# Fitting a minibinder to SDH assembly factor 2

The starting design is an 81-residue minibinder with two helices resting against a largely helical surface of its target, SDH assembly factor 2 from Eumetazoa.

Target: MLENGLLLSTFAASHLNRMNENQIKQYDTLINKPSNDWDLYYWATGNQPTPEEYDNEVMEMLKKHAQNENKENRSRQPDLY

Starting binder: HEIRKLKLALRRIKKVAKKDKRELKEMLREAEKALKDVDDDDEEEKERLSRFIRRIRRHLRTVEKIIKAADERIEKLEKQQ

In silico complex, binder last:
């Protein structure tokens, strides 16, 4: 839960002010319409295929964000030990 | 019409962020209590909980930024009416 929420929160914090009207509506759909909290995380990280209904421009932005967050975590926190 | 729909989407985005904030505050309270209960000589667990607490606090700041951004976008839309 915490990792899922942090991914979505950092995405929203860095993108919401720059979203156009369609992107805001798409993001609203992604966070409010799916019934399972984990689905969005699994789609964005590539662990499950994204359903066609949710495969929109904001989902592509979220997938790129998830890839960058994974790389940044490995680079910024060498405390894997 | 369109402004109204966009404000509703922003309010739903803000509602999700507020729910996350409440859950994170409860997680923070529980983690701080757990840290106080760790054996004095278990430095590995103290450090793990301290890192967890720092992540929760960072997430809280991120969620608060989302709430502020949503409010600012709503205010701008209200000025367009």
């Amino acid at each position: 839960m915490l990792e899922n929420g942090l991914l979505l929160s950092t995405f929203a914090a860095s993108h919401l002010n720059r979203m156009n009207e369609n992107q805001i509506k798409q993001y609203d759909t992604l966070i409010n319409k799916p019934s399972n909290d984990w689905d969005l995380y699994y789609w964005a990280t590539g662990n499950q295929p994204t359903p066609e209904e949710y495969d929109n421009e904001v989902m592509e932005m979220l997938k790129k964000h998830a890839q960058n967050e994974n790389k940044e975590n490995r680079s910024r926190q060498p405390d894997l030990y | 019409h369109e402004i109204r729909k966009l404000k509703l989407a922003l309010r739903r985005i803000k509602k999700v962020a507020k729910k996350d904030k409440r859950e994170l505050k409860e997680m923070l309270r529980e983690a701080e209590k757990a840290l106080k209960d760790v054996d004095d000589d278990d430095e590995e667990e103290k450090e793990r909980l301290s890192r967890f607490i720092r992540r929760i606090r960072r997430h809280l700041r991120t969620v608060e930024k989302i709430i502020k951004a949503a409010d600012e976008r709503i205010e701008k839309l209200e000025k367009q009416q």

On the binder's first helix, Leu6, Leu10 and Ile13 cover a patch including target Leu16, Ile24 and Tyr27, while Arg12 forms a salt bridge with target Asp28. On its second, His59, Thr62 and Ile66 follow the target from Gly5 to Ala13, and Arg73 hydrogen-bonds to the backbone of target Leu16 and Met19.

All structures and binding changes here are computed, not measured. Each step makes swaps in the baseline, the best binder so far, and is compared with it.

## Step 1: methionine in place of Arg12, threonine in place of Ile56

Problem: Is this variant worth pursuing for binding?

Solution: No, it is predicted to bind worse, and the model cannot place it reliably. Binder Ile56 only grazed target Leu2, so the likelier cost is that uncharged methionine cannot keep the salt bridge to target Asp28.

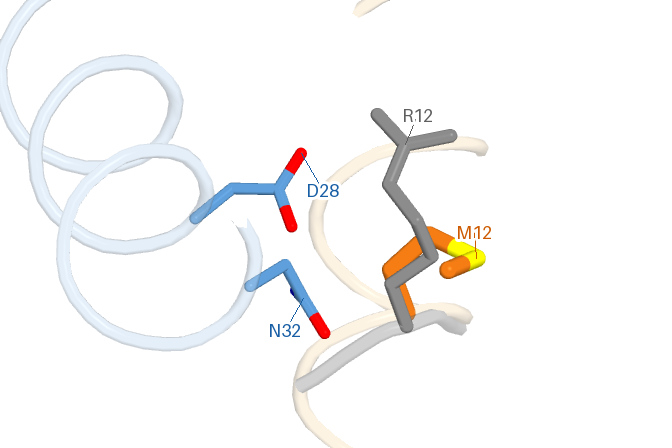
Methionine in place of Arg12 near target Asp28 and Asn32, with the old side chain gray, the new orange and the target blue. Only one of the repeated predictions is pictured each time, with dashes for its possible hydrogen bonds; the text goes by what most predictions agree on, which may be fewer bonds.

## Step 2: methionine in place of Ile66, arginine in place of Glu72

Problem: Is this a stronger binder than the baseline, or a weaker one?

Solution: A weaker one, by prediction. Binder Met66 keeps target Ser9 and Ala12 but loses Ala13, and binder Arg12 stops packing against target Asp28. Position 72 skims target Asn17 either way. Long, flexible methionine may fit this site less neatly.

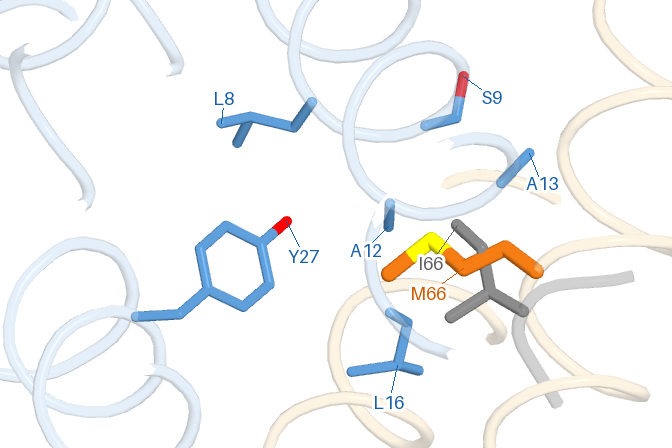
Methionine in place of Ile66 near target Ser9, Ala12 and Ala13.

## Step 3: methionine in place of Leu6, lysine in place of Arg12, leucine in place of Arg73

Problem: How would you rate these swaps for binding?

Solution: Very harmful, the model predicts, and no dependable pose emerges. All three positions touched the target. Leucine's side chain cannot donate the hydrogen bonds that binder Arg73 made, which is one plausible cause.

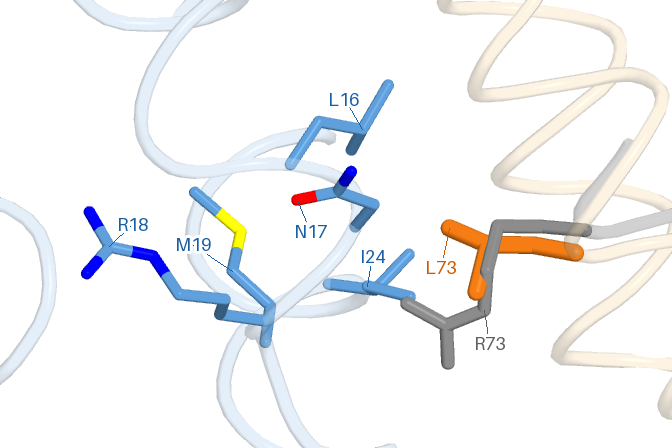
Leucine in place of Arg73 near target Leu16 and Met19.

## Step 4: aspartate in place of Arg4, alanine in place of Thr62, valine in place of Ile66

Problem: Are these swaps deleterious to binding?

Solution: No, they are predicted to be advantageous, and become the baseline. Binder Ala62 still meets target Ser9 and Thr10, while Val66 holds target Ala12 and Ala13 but releases Ser9. Binder Arg58 gains a salt bridge to target Glu69; position 4 makes no steady contact. Smaller side chains may let the helices sit closer.

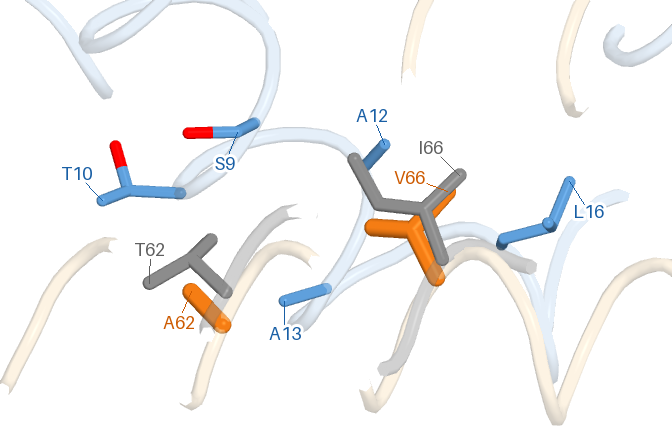
Valine in place of Ile66 and alanine in place of Thr62 near target Ser9, Thr10, Ala12 and Ala13.

## Step 5: asparagine in place of Arg12, methionine in place of Arg51, methionine in place of Val66

Problem: Is a colleague right that this variant binds more poorly?

Solution: Yes, far more poorly in the prediction. Short, neutral Asn12 loses the salt bridge and only brushes target Asp28 and Asn32. Binder Met66 again misses target Ala13, while position 51 has no lasting contact either way.

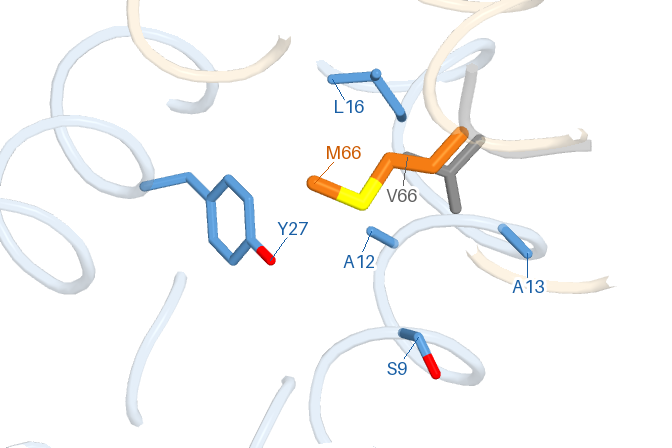
Methionine in place of Val66 near target Ala12 and Ala13.

## Step 6: tyrosine in place of Leu6, glutamine in place of Val66, threonine in place of Arg73

Problem: Is this an improvement over the baseline?

Solution: No, it is a large predicted setback, with no trustworthy pose. Tyrosine may crowd target Glu21 and Ile24, polar glutamine may suit the target's alanines poorly, and threonine probably cannot reach the backbone that binder Arg73 held.

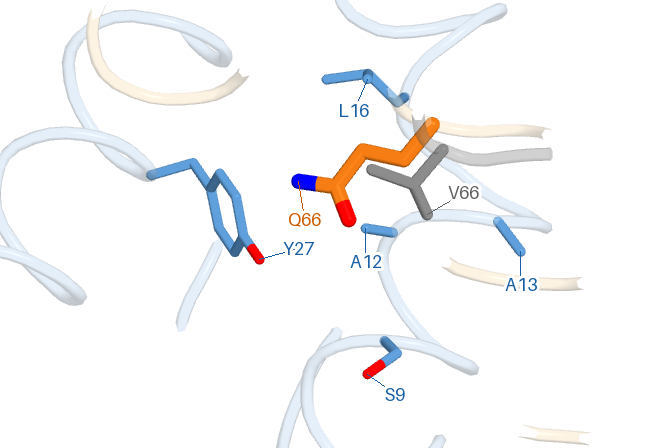
Glutamine in place of Val66 near target Ala12 and Ala13.

## Step 7: glutamine in place of Arg12, arginine in place of Val66

Problem: Do these swaps merit pursuing?

Solution: No, predicted binding is much worse and the placement uncertain. Glutamine removes the charge facing target Asp28, while arginine brings bulk and charge to nonpolar target Ala12 and Ala13. Either could be responsible.

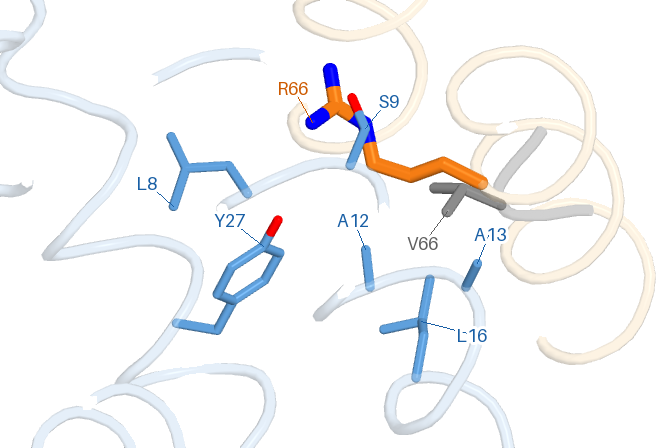
Arginine in place of Val66 near target Ala12 and Ala13.

## Step 8: leucine in place of Asp20, methionine in place of Glu23, leucine in place of Arg51

Problem: Which describes this variant better, stronger or weaker?

Solution: Neither; predicted binding is equivalent, so the baseline stays. From positions previously without steady contacts, binder Leu20 now rests on target Gly5, while Met23 and Leu51 graze target Leu2 and Gln77, respectively. Extra nonpolar contact at the rim apparently adds little.

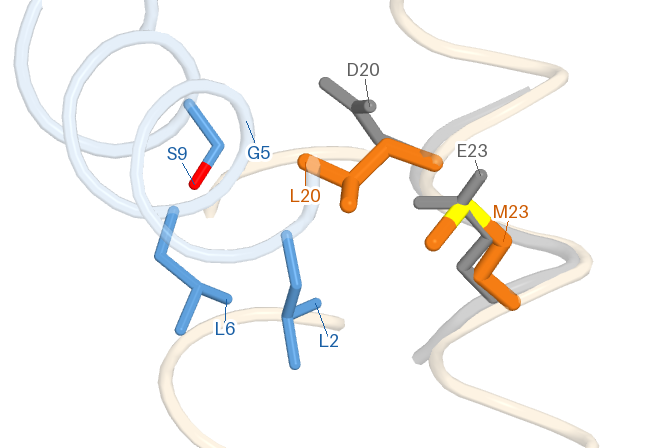
Leucine in place of Asp20 and methionine in place of Glu23 near target Leu2 and Gly5.

## Step 9: methionine in place of Glu2, glutamate in place of Lys5

Problem: How does this pair rate for binding?

Solution: Most likely beneficial, the model says, and it is carried forward. The salt bridge to target Lys25 passes from binder Glu2 to Glu5, leaving Met2 without a steady partner. The pair may ease repulsion, removing an acid near target Glu21 and a positive charge near target Lys25.

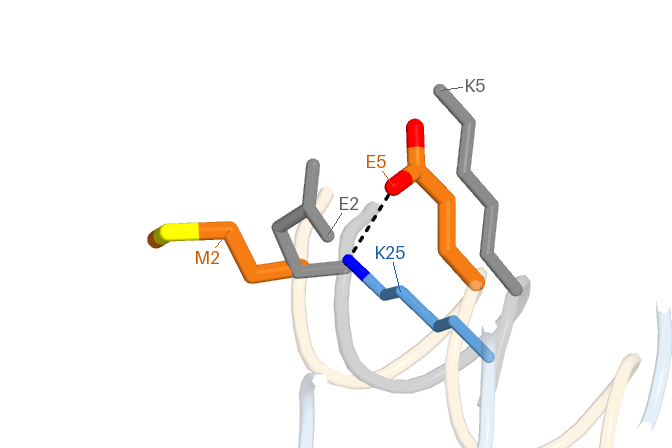
Methionine in place of Glu2 and glutamate in place of Lys5 near target Lys25.

## Step 10: alanine in place of Leu6, asparagine in place of Val63, tyrosine in place of Leu77

Problem: Does this set harm binding?

Solution: No, it is predicted to help, and becomes the baseline. Binder Tyr77 packs against and hydrogen-bonds to target Glu21, where leucine had no steady contact. Binder Ala6 keeps target Glu21 but gives up Ile24, perhaps letting the helix settle: binder Ala9 gains target Ile24 and Lys25, and Leu10 gains target Leu16. Position 63 still skims target Ser9.

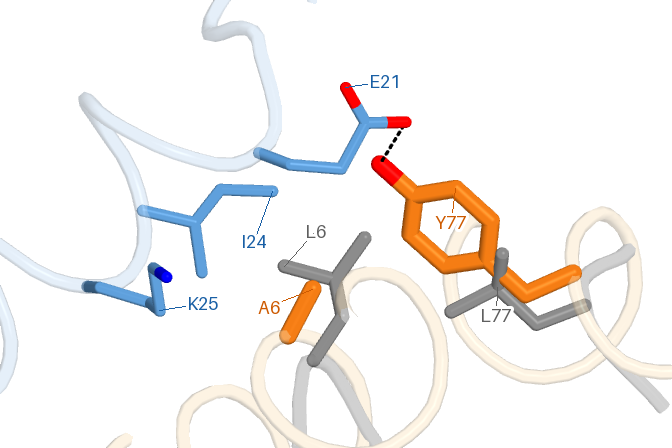
Alanine in place of Leu6 and tyrosine in place of Leu77 near target Glu21, Ile24 and Lys25.

## Step 11: alanine in place of Asp37, arginine in place of Glu47, leucine in place of Phe52

Problem: A colleague expects poorer binding here. Do you agree?

Solution: No, predicted binding is comparable, and the baseline stands. Binder positions 37 and 47 stay out of steady contact. Leu52 only brushes target Leu2, where phenylalanine packed, suggesting that this contact is dispensable.

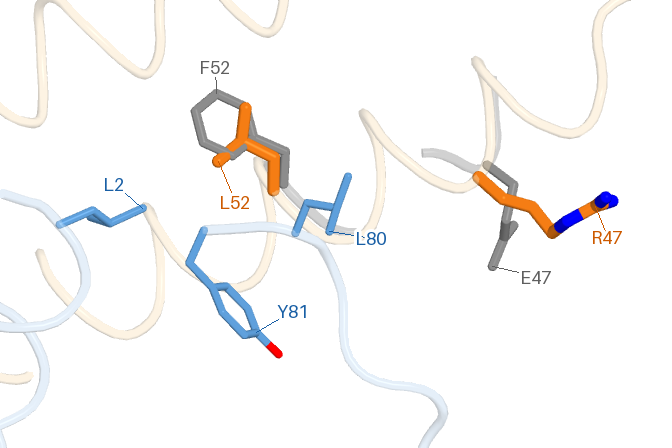
Leucine in place of Phe52 and arginine in place of Glu47, with target Leu2, Leu80 and Tyr81.

## Step 12: leucine in place of Ile13, leucine in place of Arg55, asparagine in place of Ala69

Problem: Does this variant improve on the baseline?

Solution: No, it is a predicted setback. Binder Leu13 loses target Asp28, and Leu55 trades a salt bridge with target Glu3 for packing on target Leu6. Asn69 leaves target Leu16 for Asn17 and a hydrogen bond to Ala13's backbone. Binder Ala9 and Arg12 also lose packing, so the losses seem to outweigh the gains.

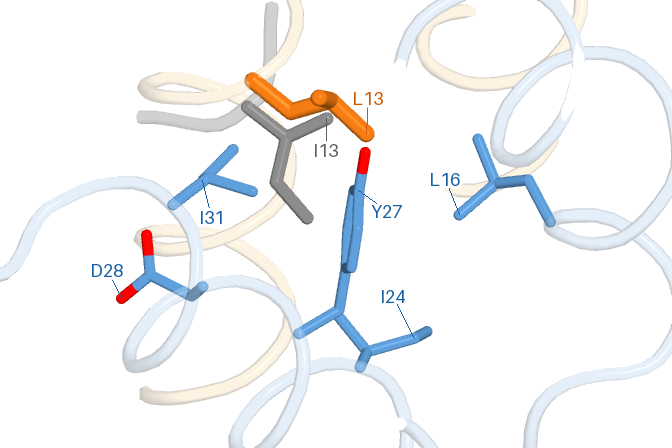
Leucine in place of Ile13 near target Leu16, Tyr27 and Asp28.

## Step 13: histidine in place of Arg55, phenylalanine in place of Arg73, histidine in place of Tyr77

Problem: Is this combination worth taking further?

Solution: No, it is predicted to bind far worse. Binder His55 loses the bridge to target Glu3, and His77 loses target Glu21. Phe73 lies against target Glu21 and Ile24 instead of bonding to the backbone. Ring packing seems a poor exchange for these polar links.

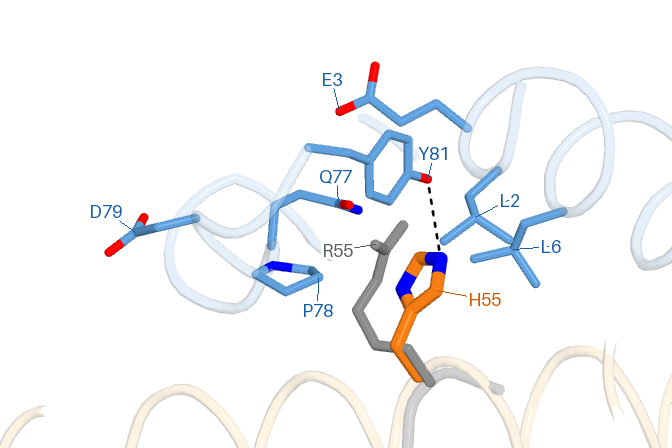
Histidine in place of Arg55 near target Leu2, Glu3 and Leu6.

## Step 14: arginine in place of Leu10, glutamate in place of Arg12, glutamate in place of Arg73

Problem: Would you call this binder stronger or weaker?

Solution: Much weaker, by prediction, with no reliable pose. Binder Arg10 would put charge against nonpolar target Leu16 and Ile24, Glu12 would repel target Asp28, and Glu73 cannot donate hydrogen bonds as arginine did.

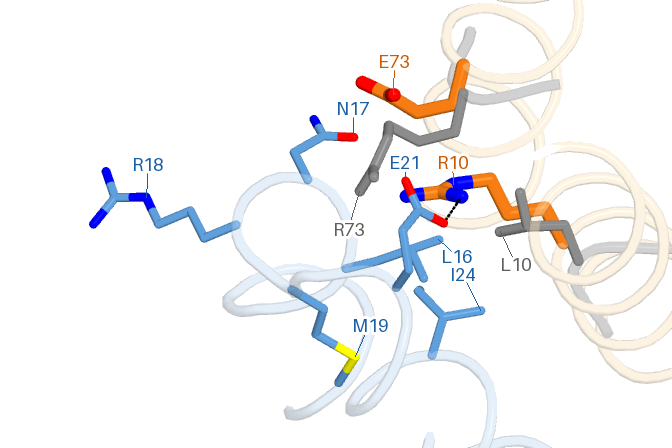
Glutamate in place of Arg73 and arginine in place of Leu10 near target Leu16, Met19 and Ile24.

## Step 15: aspartate in place of Met27, alanine in place of Lys36

Problem: What rating does this pair deserve?

Solution: Most likely neutral, the model says, so neither swap is kept. Binder Met27 only grazed target Leu2, and neither new residue makes steady contact, leaving little to lose.

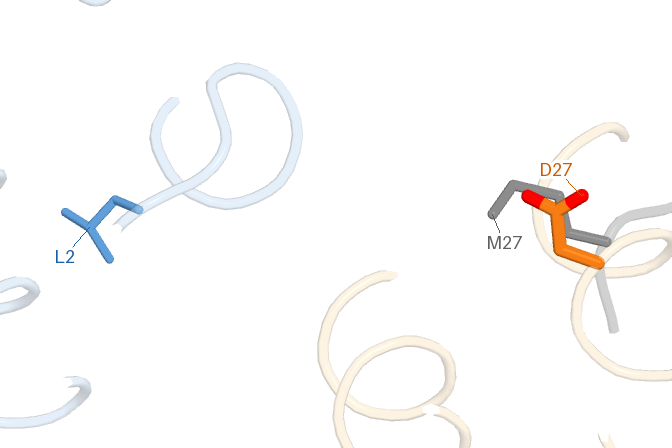
Aspartate in place of Met27, with target Leu2.

## Step 16: lysine in place of Arg12, tyrosine in place of Ala62, tyrosine in place of Val66

Problem: Are these changes deleterious?

Solution: Yes, severely so in the prediction. Binder Lys12 keeps the bridge to target Asp28, and Tyr62 still meets target Ser9 and Thr10. Tyr66 hydrogen-bonds to target Tyr27 but loses Ala13. Binder Ile13 also loses target Leu16, and Lys65 loses target Ala13, suggesting that the rings prop the helices apart.

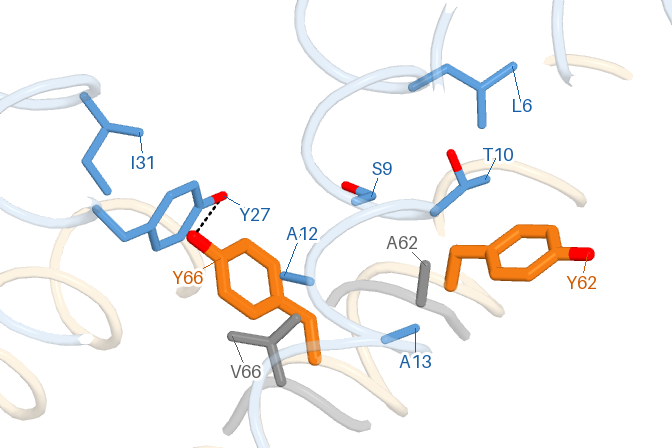
Tyrosines in place of Val66 and Ala62 near target Ser9, Thr10, Ala13 and Tyr27.

## Step 17: lysine in place of Ala6, methionine in place of Phe52, phenylalanine in place of Lys65

Problem: Your colleague suspects weaker binding. Is that so?

Solution: Yes, predicted binding is far weaker. Binder Lys6 gains a salt bridge to target Glu21, but binder Met2 and Tyr77 lose their hold on that residue, perhaps displaced by the long side chain. Met52 loses target Leu2, while Phe65 keeps target Ala13.

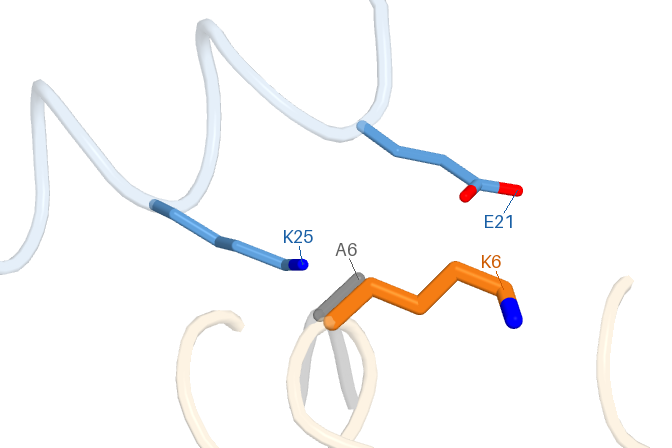
Lysine in place of Ala6 near target Glu21 and Lys25.

## Step 18: isoleucine in place of Arg58, glutamine in place of Glu72

Problem: Is this variant an improvement?

Solution: No, it is predicted to be on par, and the baseline remains. Binder Ile58 gives up the bridge to target Glu69 and just brushes target Leu6, while position 72 still skims target Asn17. That bridge apparently contributes little.

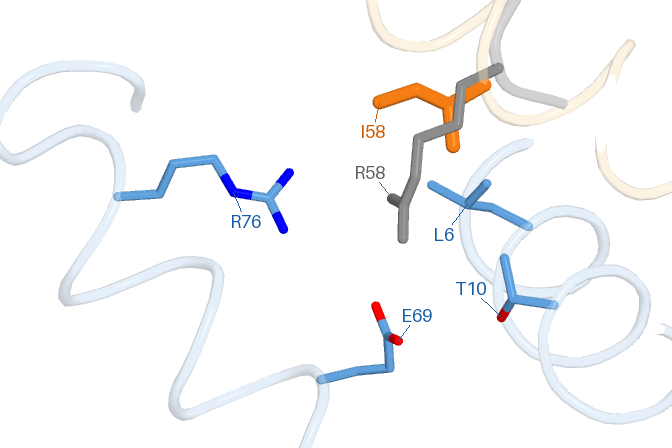
Isoleucine in place of Arg58 near target Leu6 and Glu69.

## Step 19: tyrosine in place of Arg12, tryptophan in place of Phe52, leucine in place of Arg73

Problem: Is this set worth pursuing?

Solution: No, predicted binding is much worse. Binder Tyr12 loses the bridge to target Asp28, Trp52 loses target Leu2, and Leu73 packs on target Leu16 without the backbone hydrogen bonds. Binder Tyr77 also loses its bond to target Glu21. The missing polar links are the likeliest explanation.

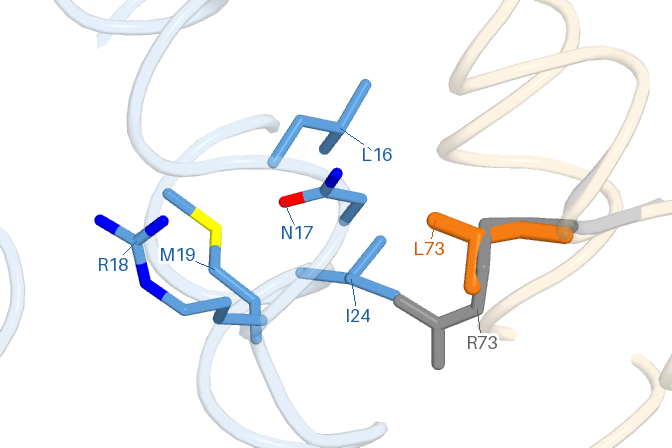
Leucine in place of Arg73 near target Leu16, Asn17 and Met19.

## The resulting design

The best design comes from step 10 and includes the swaps of steps 4 and 9. It is predicted to bind far better than the start, with a confidently modelled interface.

Final binder: HMIDEAKLALRRIKKVAKKDKRELKEMLREAEKALKDVDDDDEEEKERLSRFIRRIRRHLRANEKVIKAADERIEKYEKQQ

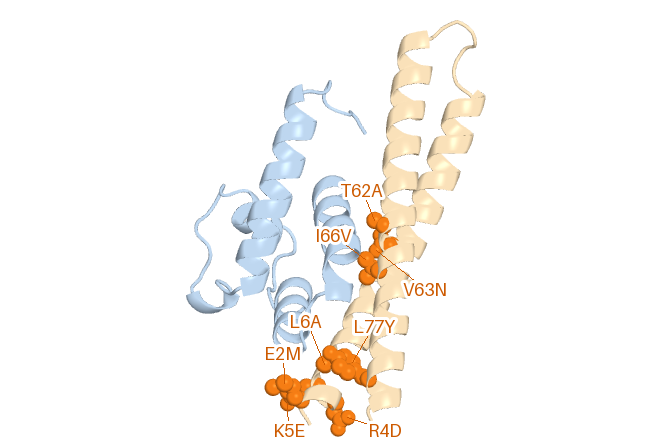
The final complex, with the target pale blue, the binder pale orange and side chains that differ from the start as orange spheres.

## What this target wants

Because swaps always came in groups, each preference is an inference. The predictions favor arginine at binder position 12, pairing with target Asp28, and at 73, bonding to the backbone of target Leu16, Asn17 and Met19. Every variant replacing either fares worse. They also favor an acid at binder position 5 for target Lys25, and tyrosine at 77 for target Glu21.

Between these polar links, they favor compact, nonpolar side chains: binder Ala6, Ala62 and Val66, with Leu10 and Ile13 covering target Leu16, Ile24 and Tyr27. Binder Arg55, paired with target Glu3, looks worth keeping, and His59, hydrogen-bonded to target Ser9, is untested.

Avoid long or bulky residues at binder positions 6, 62 and 66, charge at 10, and trading the polar links for nonpolar packing. Changes at the rim, such as binder positions 20, 27 and 58, appear to make little predicted difference.